Reading a charged helix: variants of a small protein built against a Thermus transposase

The surface to cover here is a helical stretch near the C-terminal end of the target, a transposase from Thermus. Transposases are enzymes that move segments of DNA from place to place. The stretch mixes greasy residues, mostly Ile and Leu, with many charged ones, both Glu and Lys. A binder therefore has two jobs: fill the greasy stripe, and put the right charge opposite each charged neighbor.

Target sequence: MKKAKPLTPQVKFQIALEVVKGERSAVEIARAYGIHPNTVYKYRDELMTKGASLFSEKTPEKEYEKKIRELEQLIGKKEVEIALLKNFLGQGR

The binder is a minibinder of 88 residues, and its first and third helices do most of the work, with a small contribution from a loop.

Starting design: MKKLNAEEVIATFEYLAEKLDEIQEAIIEGKVDEAEEVAEIGFNTAANIDYDGDNQLIKNLPKSVKLTFKRVLKIIKELAEEQRAAAQ

Structure prediction before any mutation:
């Protein structure tokens, strides 16, 4: 097994899943991936505490601001595209 | 004027972005009358947004989007006049 550092998000997810499945102990998983058992527990805990947010119906205020900024940029881009289209149809004006 | 929460304002702007896509497609296809109708709907929708909350980004955005549709509507009305004049 190669110790590729740093671990990719996909590998971290796989480690957390293996701990949750319970087919191997955290110590066995840590040995297989060349990491400390505390790191294995860390990935499990992150999955268990943050995974529920994938199903959250609440939108945090910061996510509202992100969405609004994205929409403002998108709307502005579309206006520019329409203005350029008019200029092209009016032969460069 | 209907008072909107943050989610309702966001949904309204998503709707308005779709209207700009419809406008652009209509102009490309030469359907200037359709583009004008959609732009008028979008302007009136944006002009009637009344956000009753404290988020400064949300408070400021309706004014900017209303002006965007006003400018787009002007562009389309100019294209419509050119098309009607050419059809004489």
């Amino acid at each position: 097994m190669k110790k590729a550092k740093p671990l990719t998000p996909q590998v971290k997810f796989q480690i957390a899943l293996e701990v949750v499945k319970g087919e191997r102990s955290a110590v066995e998983i840590a040995r297989a991936y060349g990491i400390h058992p505390n790191t294995v527990y860390k990935y499990r805990d992150e999955l268990m505490t943050k995974g529920a947010s994938l199903f959250s119906e609440k939108t945090p205020e910061k996510e509202y601001e992100k969405k609004i900024r994205e929409l403002e940029q998108l709307i502005g881009k579309k206006e520019v595209e329409i203005a350029l289209l008019k200029n092209f149809l009016g032969q460069g004006r | 004027m209907k008072k909107l929460n943050a989610e309702e304002v966001i949904a309204t702007f998503e709707y308005l972005a779709e209207k700009l896509d419809e406008i652009q497609e209509a102009i490309i296809e030469g359907k200037v009358d359709e583009a004008e109708e959609v732009a008028e709907i979008g302007f009136n929708t944006a002009a009637n947004i009344d956000y009753d909350g404290d988020n400064q980004l949300i408070k400021n955005l309706p004014k900017s989007v209303k002006l965007t549709f006003k400018r787009v509507l002007k562009i389309i009305k100019e294209l419509a006049e050119e098309q009607r004049a050419a059809a004489q």

In the starting model, Ile10, Leu20, Ile23 and Ile27 of the binder's helix 1 run along the target's Ile68, Ile75, Ile82 and Leu85. Helix 3 adds Leu57, Ile58, Leu61 and Val65, then a charged end where Arg71 pairs with the target's Glu79 and Glu78 pairs with the target's Lys86. Structures and binding effects alike are computed, not measured, so read each one as a prediction. Each variant is compared with the template, the best-ranked design so far.

The first variant is Glu7Asp/Glu14Leu/Val72Thr. It is predicted to be deleterious, and the template stays as it was. In the template, Glu7 hydrogen-bonds to the target's Tyr64, Glu14 forms a salt bridge with Lys67 and touches Leu71, and Val72 sits against Glu79 and Ile82. The model of the variant is too uncertain to show what replaces these contacts. One plausible factor is that Leu14 has no charge to offer Lys67, but the three swaps cannot be separated.

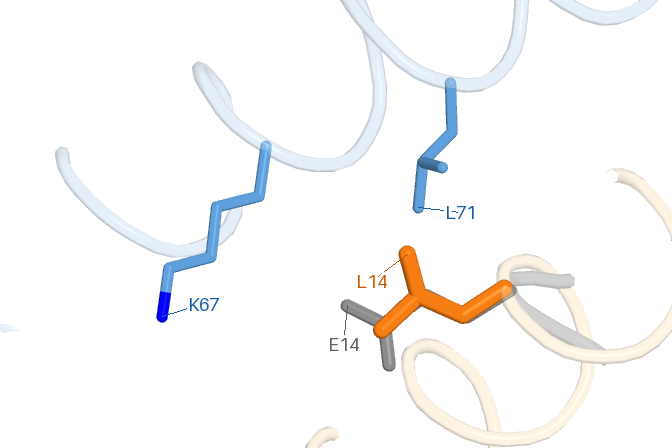
Close-up of Glu14Leu near the target's Lys67 and Leu71, with the old side chain in gray, the new one in orange and the target's residues in blue. Throughout, dashed lines are the polar contacts of just the one model drawn; the text goes by what most predictions agree on, which may be fewer bonds.

Next comes Leu20Trp/Leu57His/Leu79Thr. Predicted affinity decreases, and the template is kept. All three leucines touch the target: Leu20 at Ile75 and Lys78, Leu57 at Glu65 and Arg69, Leu79 at Lys86. The new contacts can't be read with confidence. The swaps trade medium-sized greasy side chains for a bulkier or more polar one, which may suit these spots poorly.

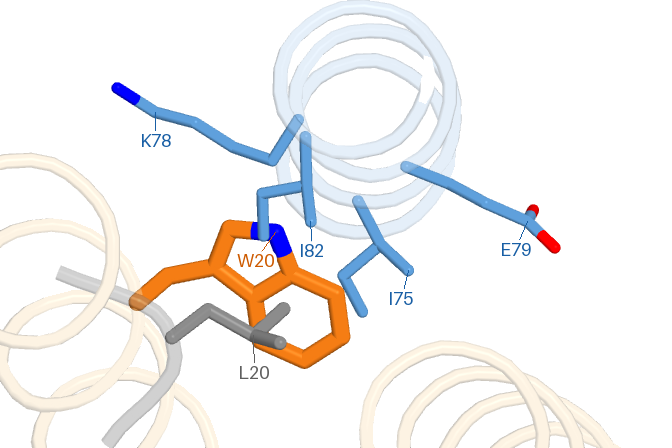
Close-up of Leu20Trp beside the target's Ile75, Lys78, Glu79 and Ile82.

Ala17Arg is a single swap in the middle of helix 1. This variant ranks higher and becomes the template. Ala17 makes only slight contact with the target's Leu74, Ile75 and Lys78, while Arg17 lies against Leu74, probably because its longer side chain reaches further. Elsewhere the binder's Val9 now meets Ile68 and Gln24 hydrogen-bonds to Lys78, though Thr68 loses its hydrogen bond to the target's Glu79.

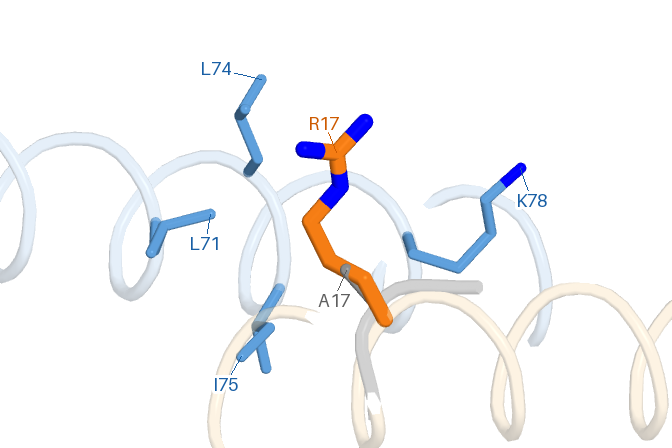
Close-up of Ala17Arg with the target's Leu71, Leu74, Ile75 and Lys78.

The new template is then given Glu14Met/Ser64His/Arg71His. The combination is predicted to weaken binding, so it is set aside. Met14 still touches the target's Leu71, and His64 still touches Glu72 but without Ser64's hydrogen bond. His71 keeps a hydrogen bond to Glu79 in place of Arg71's salt bridge. A weaker positive charge at position 71 could contribute, though the other two swaps may matter as much.

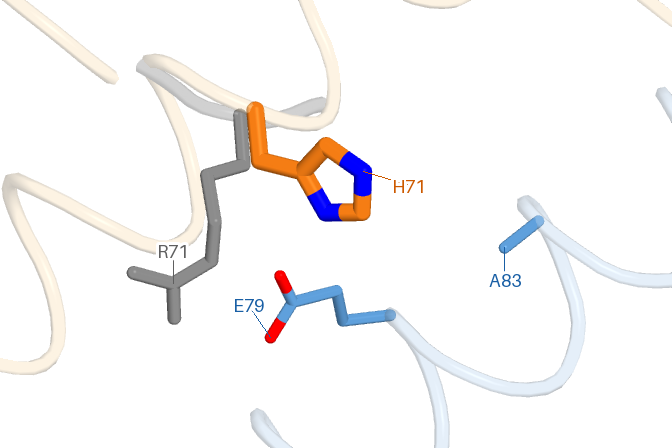
Close-up of Arg71His near the target's Glu79 and Ala83.

Four swaps come together in Ala6Tyr/Phe13Val/Gln24Lys/Leu57His. This variant ranks far lower, and the template does not change. Before the swaps, Ala6 rests on the target's Tyr64, Phe13 covers Ile68, Leu71 and Ile75, Gln24 hydrogen-bonds to Lys78 and Glu81, and Leu57 touches Glu65. The altered interface is not modelled reliably. Val13 is much smaller than Phe, so it probably covers less of that greasy patch, but no single swap can be blamed.

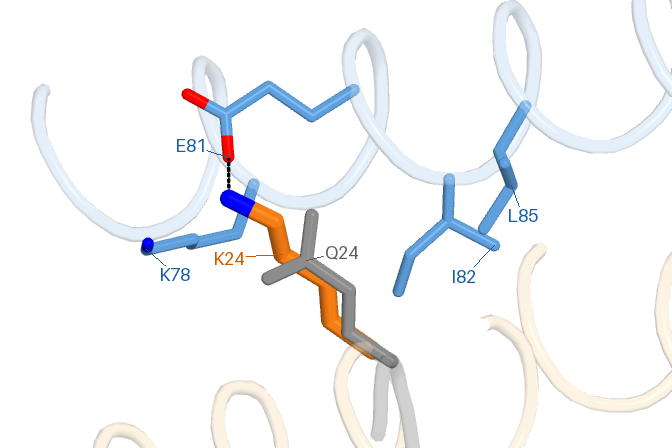
Close-up of Gln24Lys among the target's Lys78, Glu81, Ile82 and Leu85.

Thr68Ile stands alone, on helix 3. It is predicted to be deleterious here, and the template remains. Thr68 and Ile68 both sit against the target's Ile75 and Glu79, so the contacts do not explain the drop.

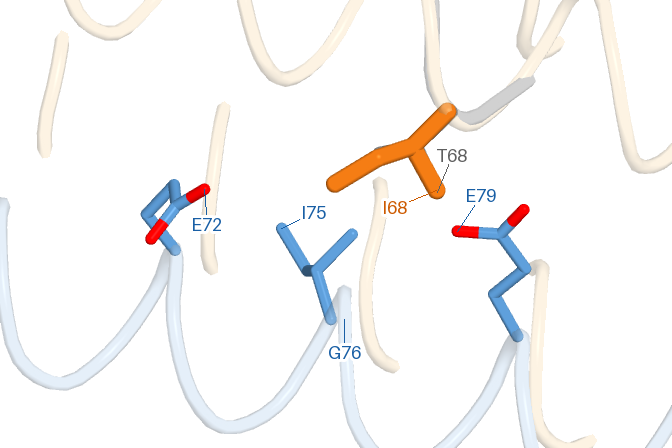
Close-up of Thr68Ile beside the target's Glu72, Ile75, Gly76 and Glu79.

Arg71Thr, also alone, tests the charged end of helix 3. Predicted affinity decreases sharply, and the swap is not kept. Arg71 both touches the target's Glu79 and forms a salt bridge with it; Thr71 only touches it. Thr68 gains a hydrogen bond to the same Glu79, which does not seem to make up for the lost positive charge.

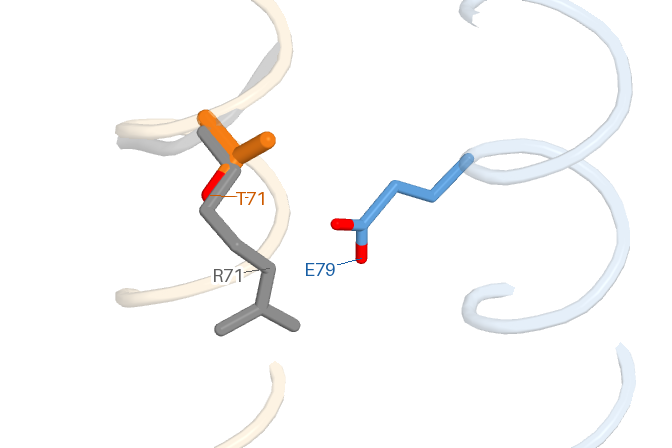
Close-up of Arg71Thr at the target's Glu79.

The next variant, Arg17Ala/Asn55Ser/Ile76Met, returns position 17 to its original Ala. It is predicted to strengthen binding, and it becomes the template. Ala17 now touches the target's Lys78 rather than Leu74. Ser55, in the loop, keeps a hydrogen bond to Glu65 but gives up the one Asn55 made to Glu61. Met76 just reaches Ile82, where Ile76 had no lasting contact. Leu20 and Ile23 also settle against Ile82, and this extra greasy contact may help, whichever swap brings it about.

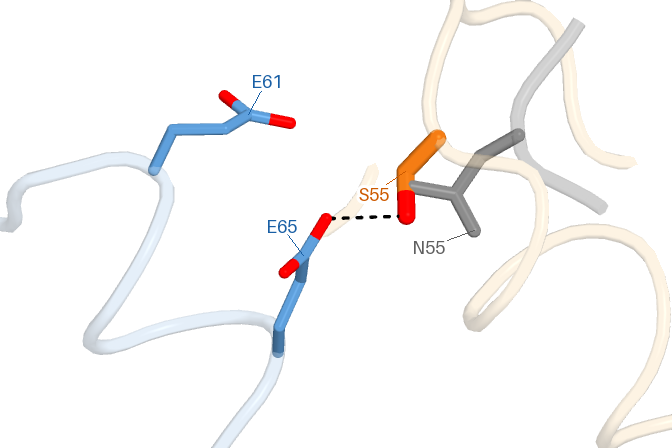
Close-up of Asn55Ser near the target's Glu61 and Glu65.

Asp21Val/Arg71Glu/Glu78Arg alters three charged positions at once. The result is predicted to be strongly deleterious, and the template holds. Each original residue forms a salt bridge: Asp21 with the target's Lys78, Arg71 with Glu79, Glu78 with Lys86. The new pose is not trustworthy in detail, but Glu71 and Arg78 would place like charges near each other, which likely repels.

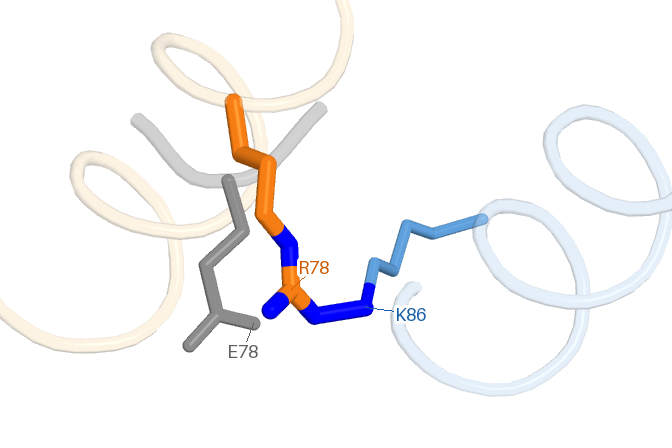
Close-up of Glu78Arg at the target's Lys86.

Glu7Phe/Ala17Pro/Glu78Asp follows. It ranks far below the template, which is retained. Glu7 had hydrogen-bonded to the target's Tyr64, Ala17 had touched Lys78, and Glu78 had paired with Lys86; what the new residues do is unclear from the model. Proline tends to disrupt helices, and position 17 lies within one, so Pro17 is a reasonable suspect but not a proven one.

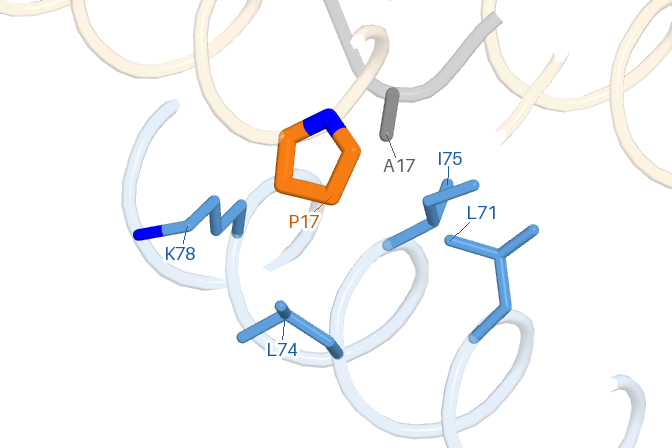
Close-up of Ala17Pro near the target's Leu71, Leu74, Ile75 and Lys78.

In Ile58Met/Val72Asn/Met76Tyr, all three swaps fall on helix 3. Binding is predicted to weaken greatly, and nothing is carried forward. Ile58 sits on the target's Glu65 and Ile68, Val72 on Glu79, and Met76 only grazes Ile82. The replacement contacts are too uncertain to describe. Asn72 is polar where a greasy side chain had been, which may cost something, but the swaps were made together.

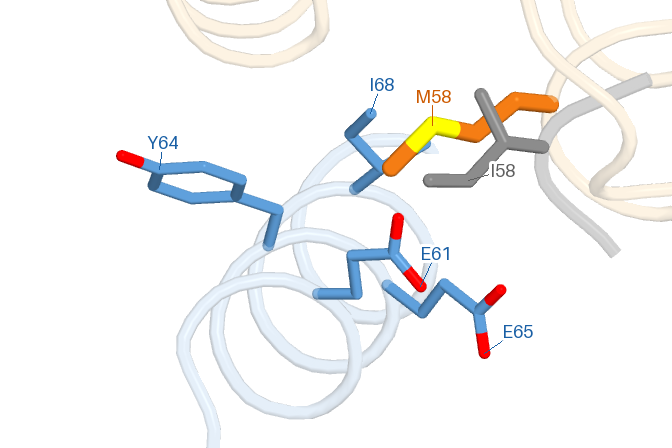
Close-up of Ile58Met with the target's Glu61, Tyr64, Glu65 and Ile68.

Gln24Gly strips one side chain from helix 1. The variant is predicted to be neutral, and the template is unchanged. Gln24 makes only light contact with the target's Glu81, Ile82 and Leu85, and Gly24 keeps just a trace at Leu85. So little is lost that a flat result makes sense.

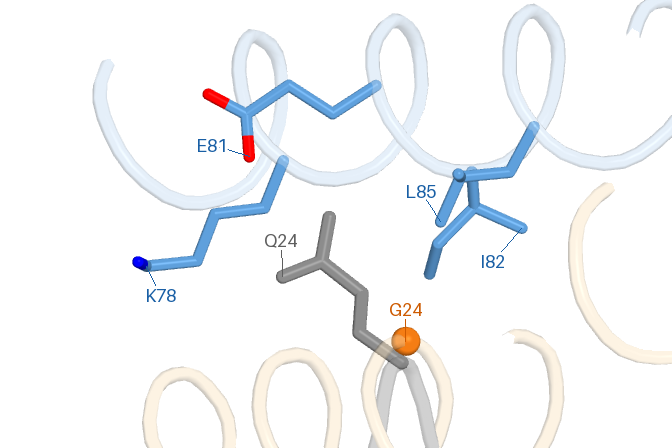
Close-up of Gln24Gly by the target's Lys78, Glu81, Ile82 and Leu85.

Ile58Val/Met76Lys/Glu78Ile/Leu79Lys reworks much of helix 3. Predicted affinity falls steeply, and the template stays in place. Ile58 had covered the target's Glu65 and Ile68, Glu78 had paired with Lys86, and Leu79 had brushed Lys86; the new contacts can't be read with confidence. The variant removes a negative charge near Lys86 and adds positive ones to the same helix, an unfavorable trade on charge alone.

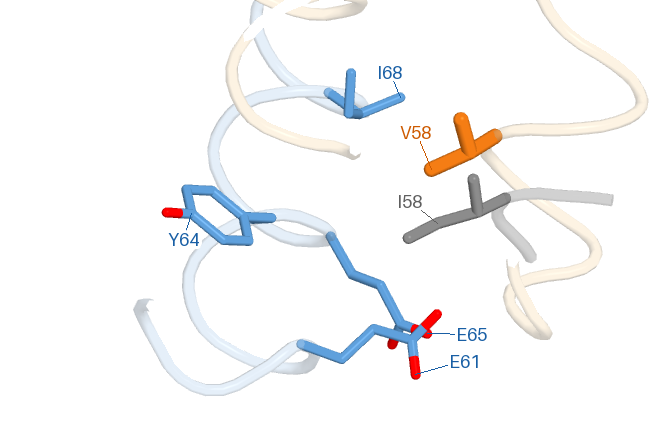
Close-up of Ile58Val beside the target's Glu61, Tyr64, Glu65 and Ile68.

Glu7Val/Tyr51His/Arg71His/Leu79Glu is another set of four. It ranks lower than the template and is dropped. The binder's new Glu79 forms salt bridges with the target's Lys86 and Arg93. Against that, Val7 touches Tyr64 without Glu7's hydrogen bond, His71 swaps a salt bridge with the target's Glu79 for a hydrogen bond, and Ile58 loses Ile68. The new salt bridges apparently do not offset the losses.

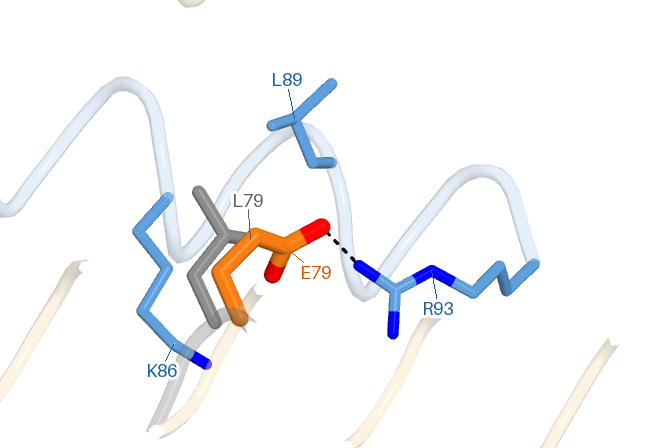
Close-up of Leu79Glu near the target's Lys86, Leu89 and Arg93.

Ile75Asp is a lone swap from greasy to charged. It is predicted to make no real difference, and the template is kept. Ile75 touches the target's Ala83 and Lys86, while Asp75 touches Lys86 only, and the binder's Glu82 loses its salt bridge with that same lysine. A negative charge suits Lys86, so gain and loss may roughly cancel.

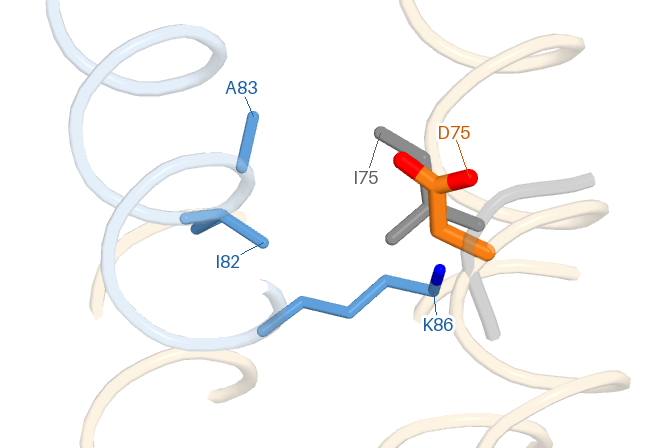
Close-up of Ile75Asp with the target's Ile82, Ala83 and Lys86.

Ile27Leu/Leu61Ser/Thr68Ile/Ile75Asp brings back two swaps already seen alone. Together the four are predicted to be beneficial, and this variant becomes the template. Leu27 touches the target's Leu89 as well as Leu85. Ser61 hydrogen-bonds to Glu72, where Leu61 had packed against Ile68, Arg69 and Glu72. Ile68 keeps Thr68's contacts, and Asp75 now forms a salt bridge with Lys86. Polar Ser61 and acidic Asp75 both suit charged neighbors, but the gain belongs to the set.

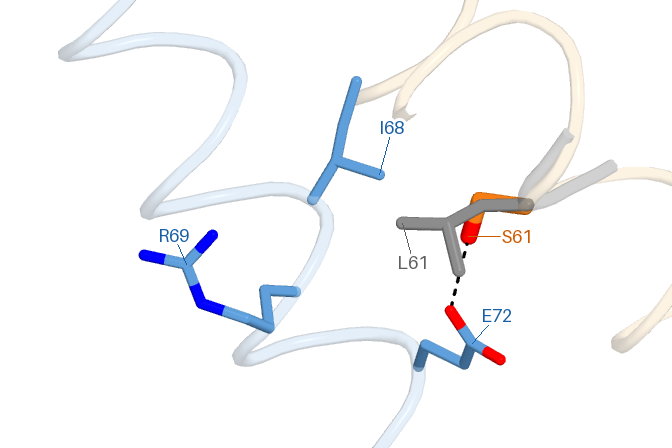
Close-up of Leu61Ser at the target's Ile68, Arg69 and Glu72.

Gln24Gly is tried again on this new template. Once more it ranks about level, and the template does not move. This time Gln24 hydrogen-bonds to the target's Glu81 and touches Ile82, and Gly24 loses that bond. Ile28 and Val72 pick up contacts with Leu85 and Ile82, which might balance the loss.

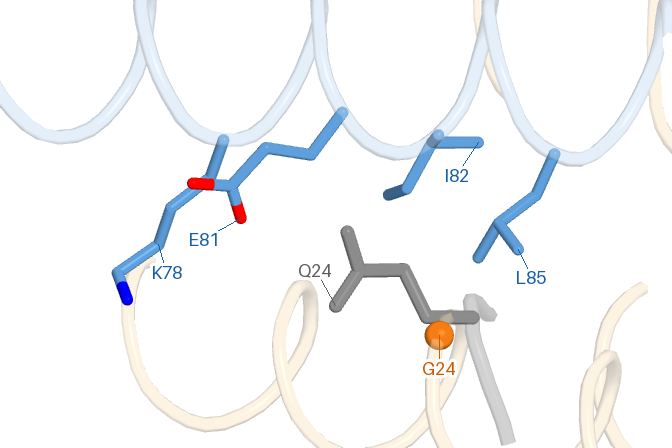
Close-up of Gln24Gly on the later template, with the target's Lys78, Glu81, Ile82 and Leu85.

Ser55Asn restores the loop's original residue. Predicted affinity is essentially unchanged, so Ser55 stays. Both residues hydrogen-bond to the target's Glu61 and Glu65, Ser55 using its backbone for Glu61. Small polar side chains seem interchangeable here.

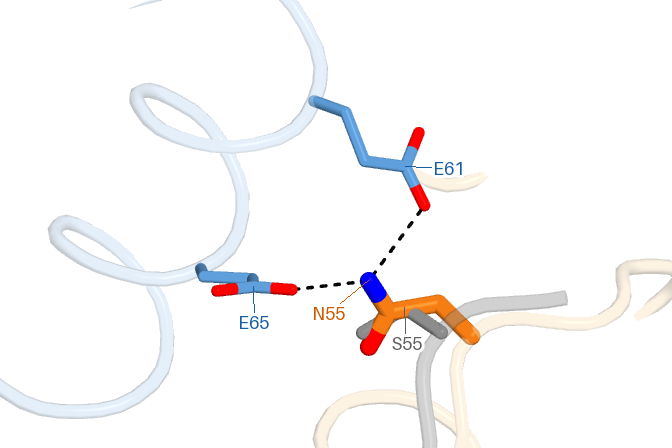
Close-up of Ser55Asn near the target's Glu61 and Glu65.

The best-ranked design is therefore the Ile27Leu/Leu61Ser/Thr68Ile/Ile75Asp variant, predicted to bind far better than the starting design.

Final design: MKKLNAEEVIATFEYLAEKLDEIQEALIEGKVDEAEEVAEIGFNTAANIDYDGDSQLIKNSPKSVKLIFKRVLKDMKELAEEQRAAAQ

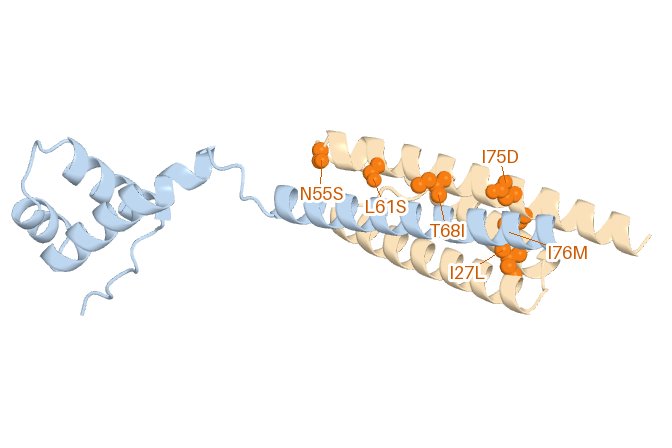
The whole final complex, with the target in pale blue, the binder in pale orange and the side chains that differ from the start shown as orange spheres.

What does this target want from a binder? The predictions favor a greasy stripe on helix 1, with Ile10, Phe13, Leu20, Ile23 and Leu27 lying along the target's Ile68, Leu71, Ile75, Ile82 and Leu85. On helix 3, Leu57, Ile58 and Val72 continue it, and every set of swaps that altered one of them ranks lower, though never in isolation.

Around the stripe, charge should be matched. The clearest case is Arg71 opposite the target's Glu79: Thr alone there is strongly unfavorable, and sets containing His or Glu also do worse. Acidic residues suit the lysines, with Asp21 facing Lys78 and Glu78 facing Lys86, though the evidence comes from combined swaps. Asp75 is tolerated by itself and is part of a favorable set. Glu7, which hydrogen-bonds to Tyr64, also looks worth keeping.

Some positions are forgiving. Gln24 can become Gly at little predicted cost, and residue 55 accepts Ser or Asn. Others depend on context: Ile68 is unfavorable alone on an earlier template yet belongs to the final set, and position 17 does well as Arg in one background and as Ala in another. What the predictions advise against is removing or reversing the charge at Arg71, and, less certainly, placing polar side chains in the greasy stripe, positive charge near Lys86 or proline inside helix 1.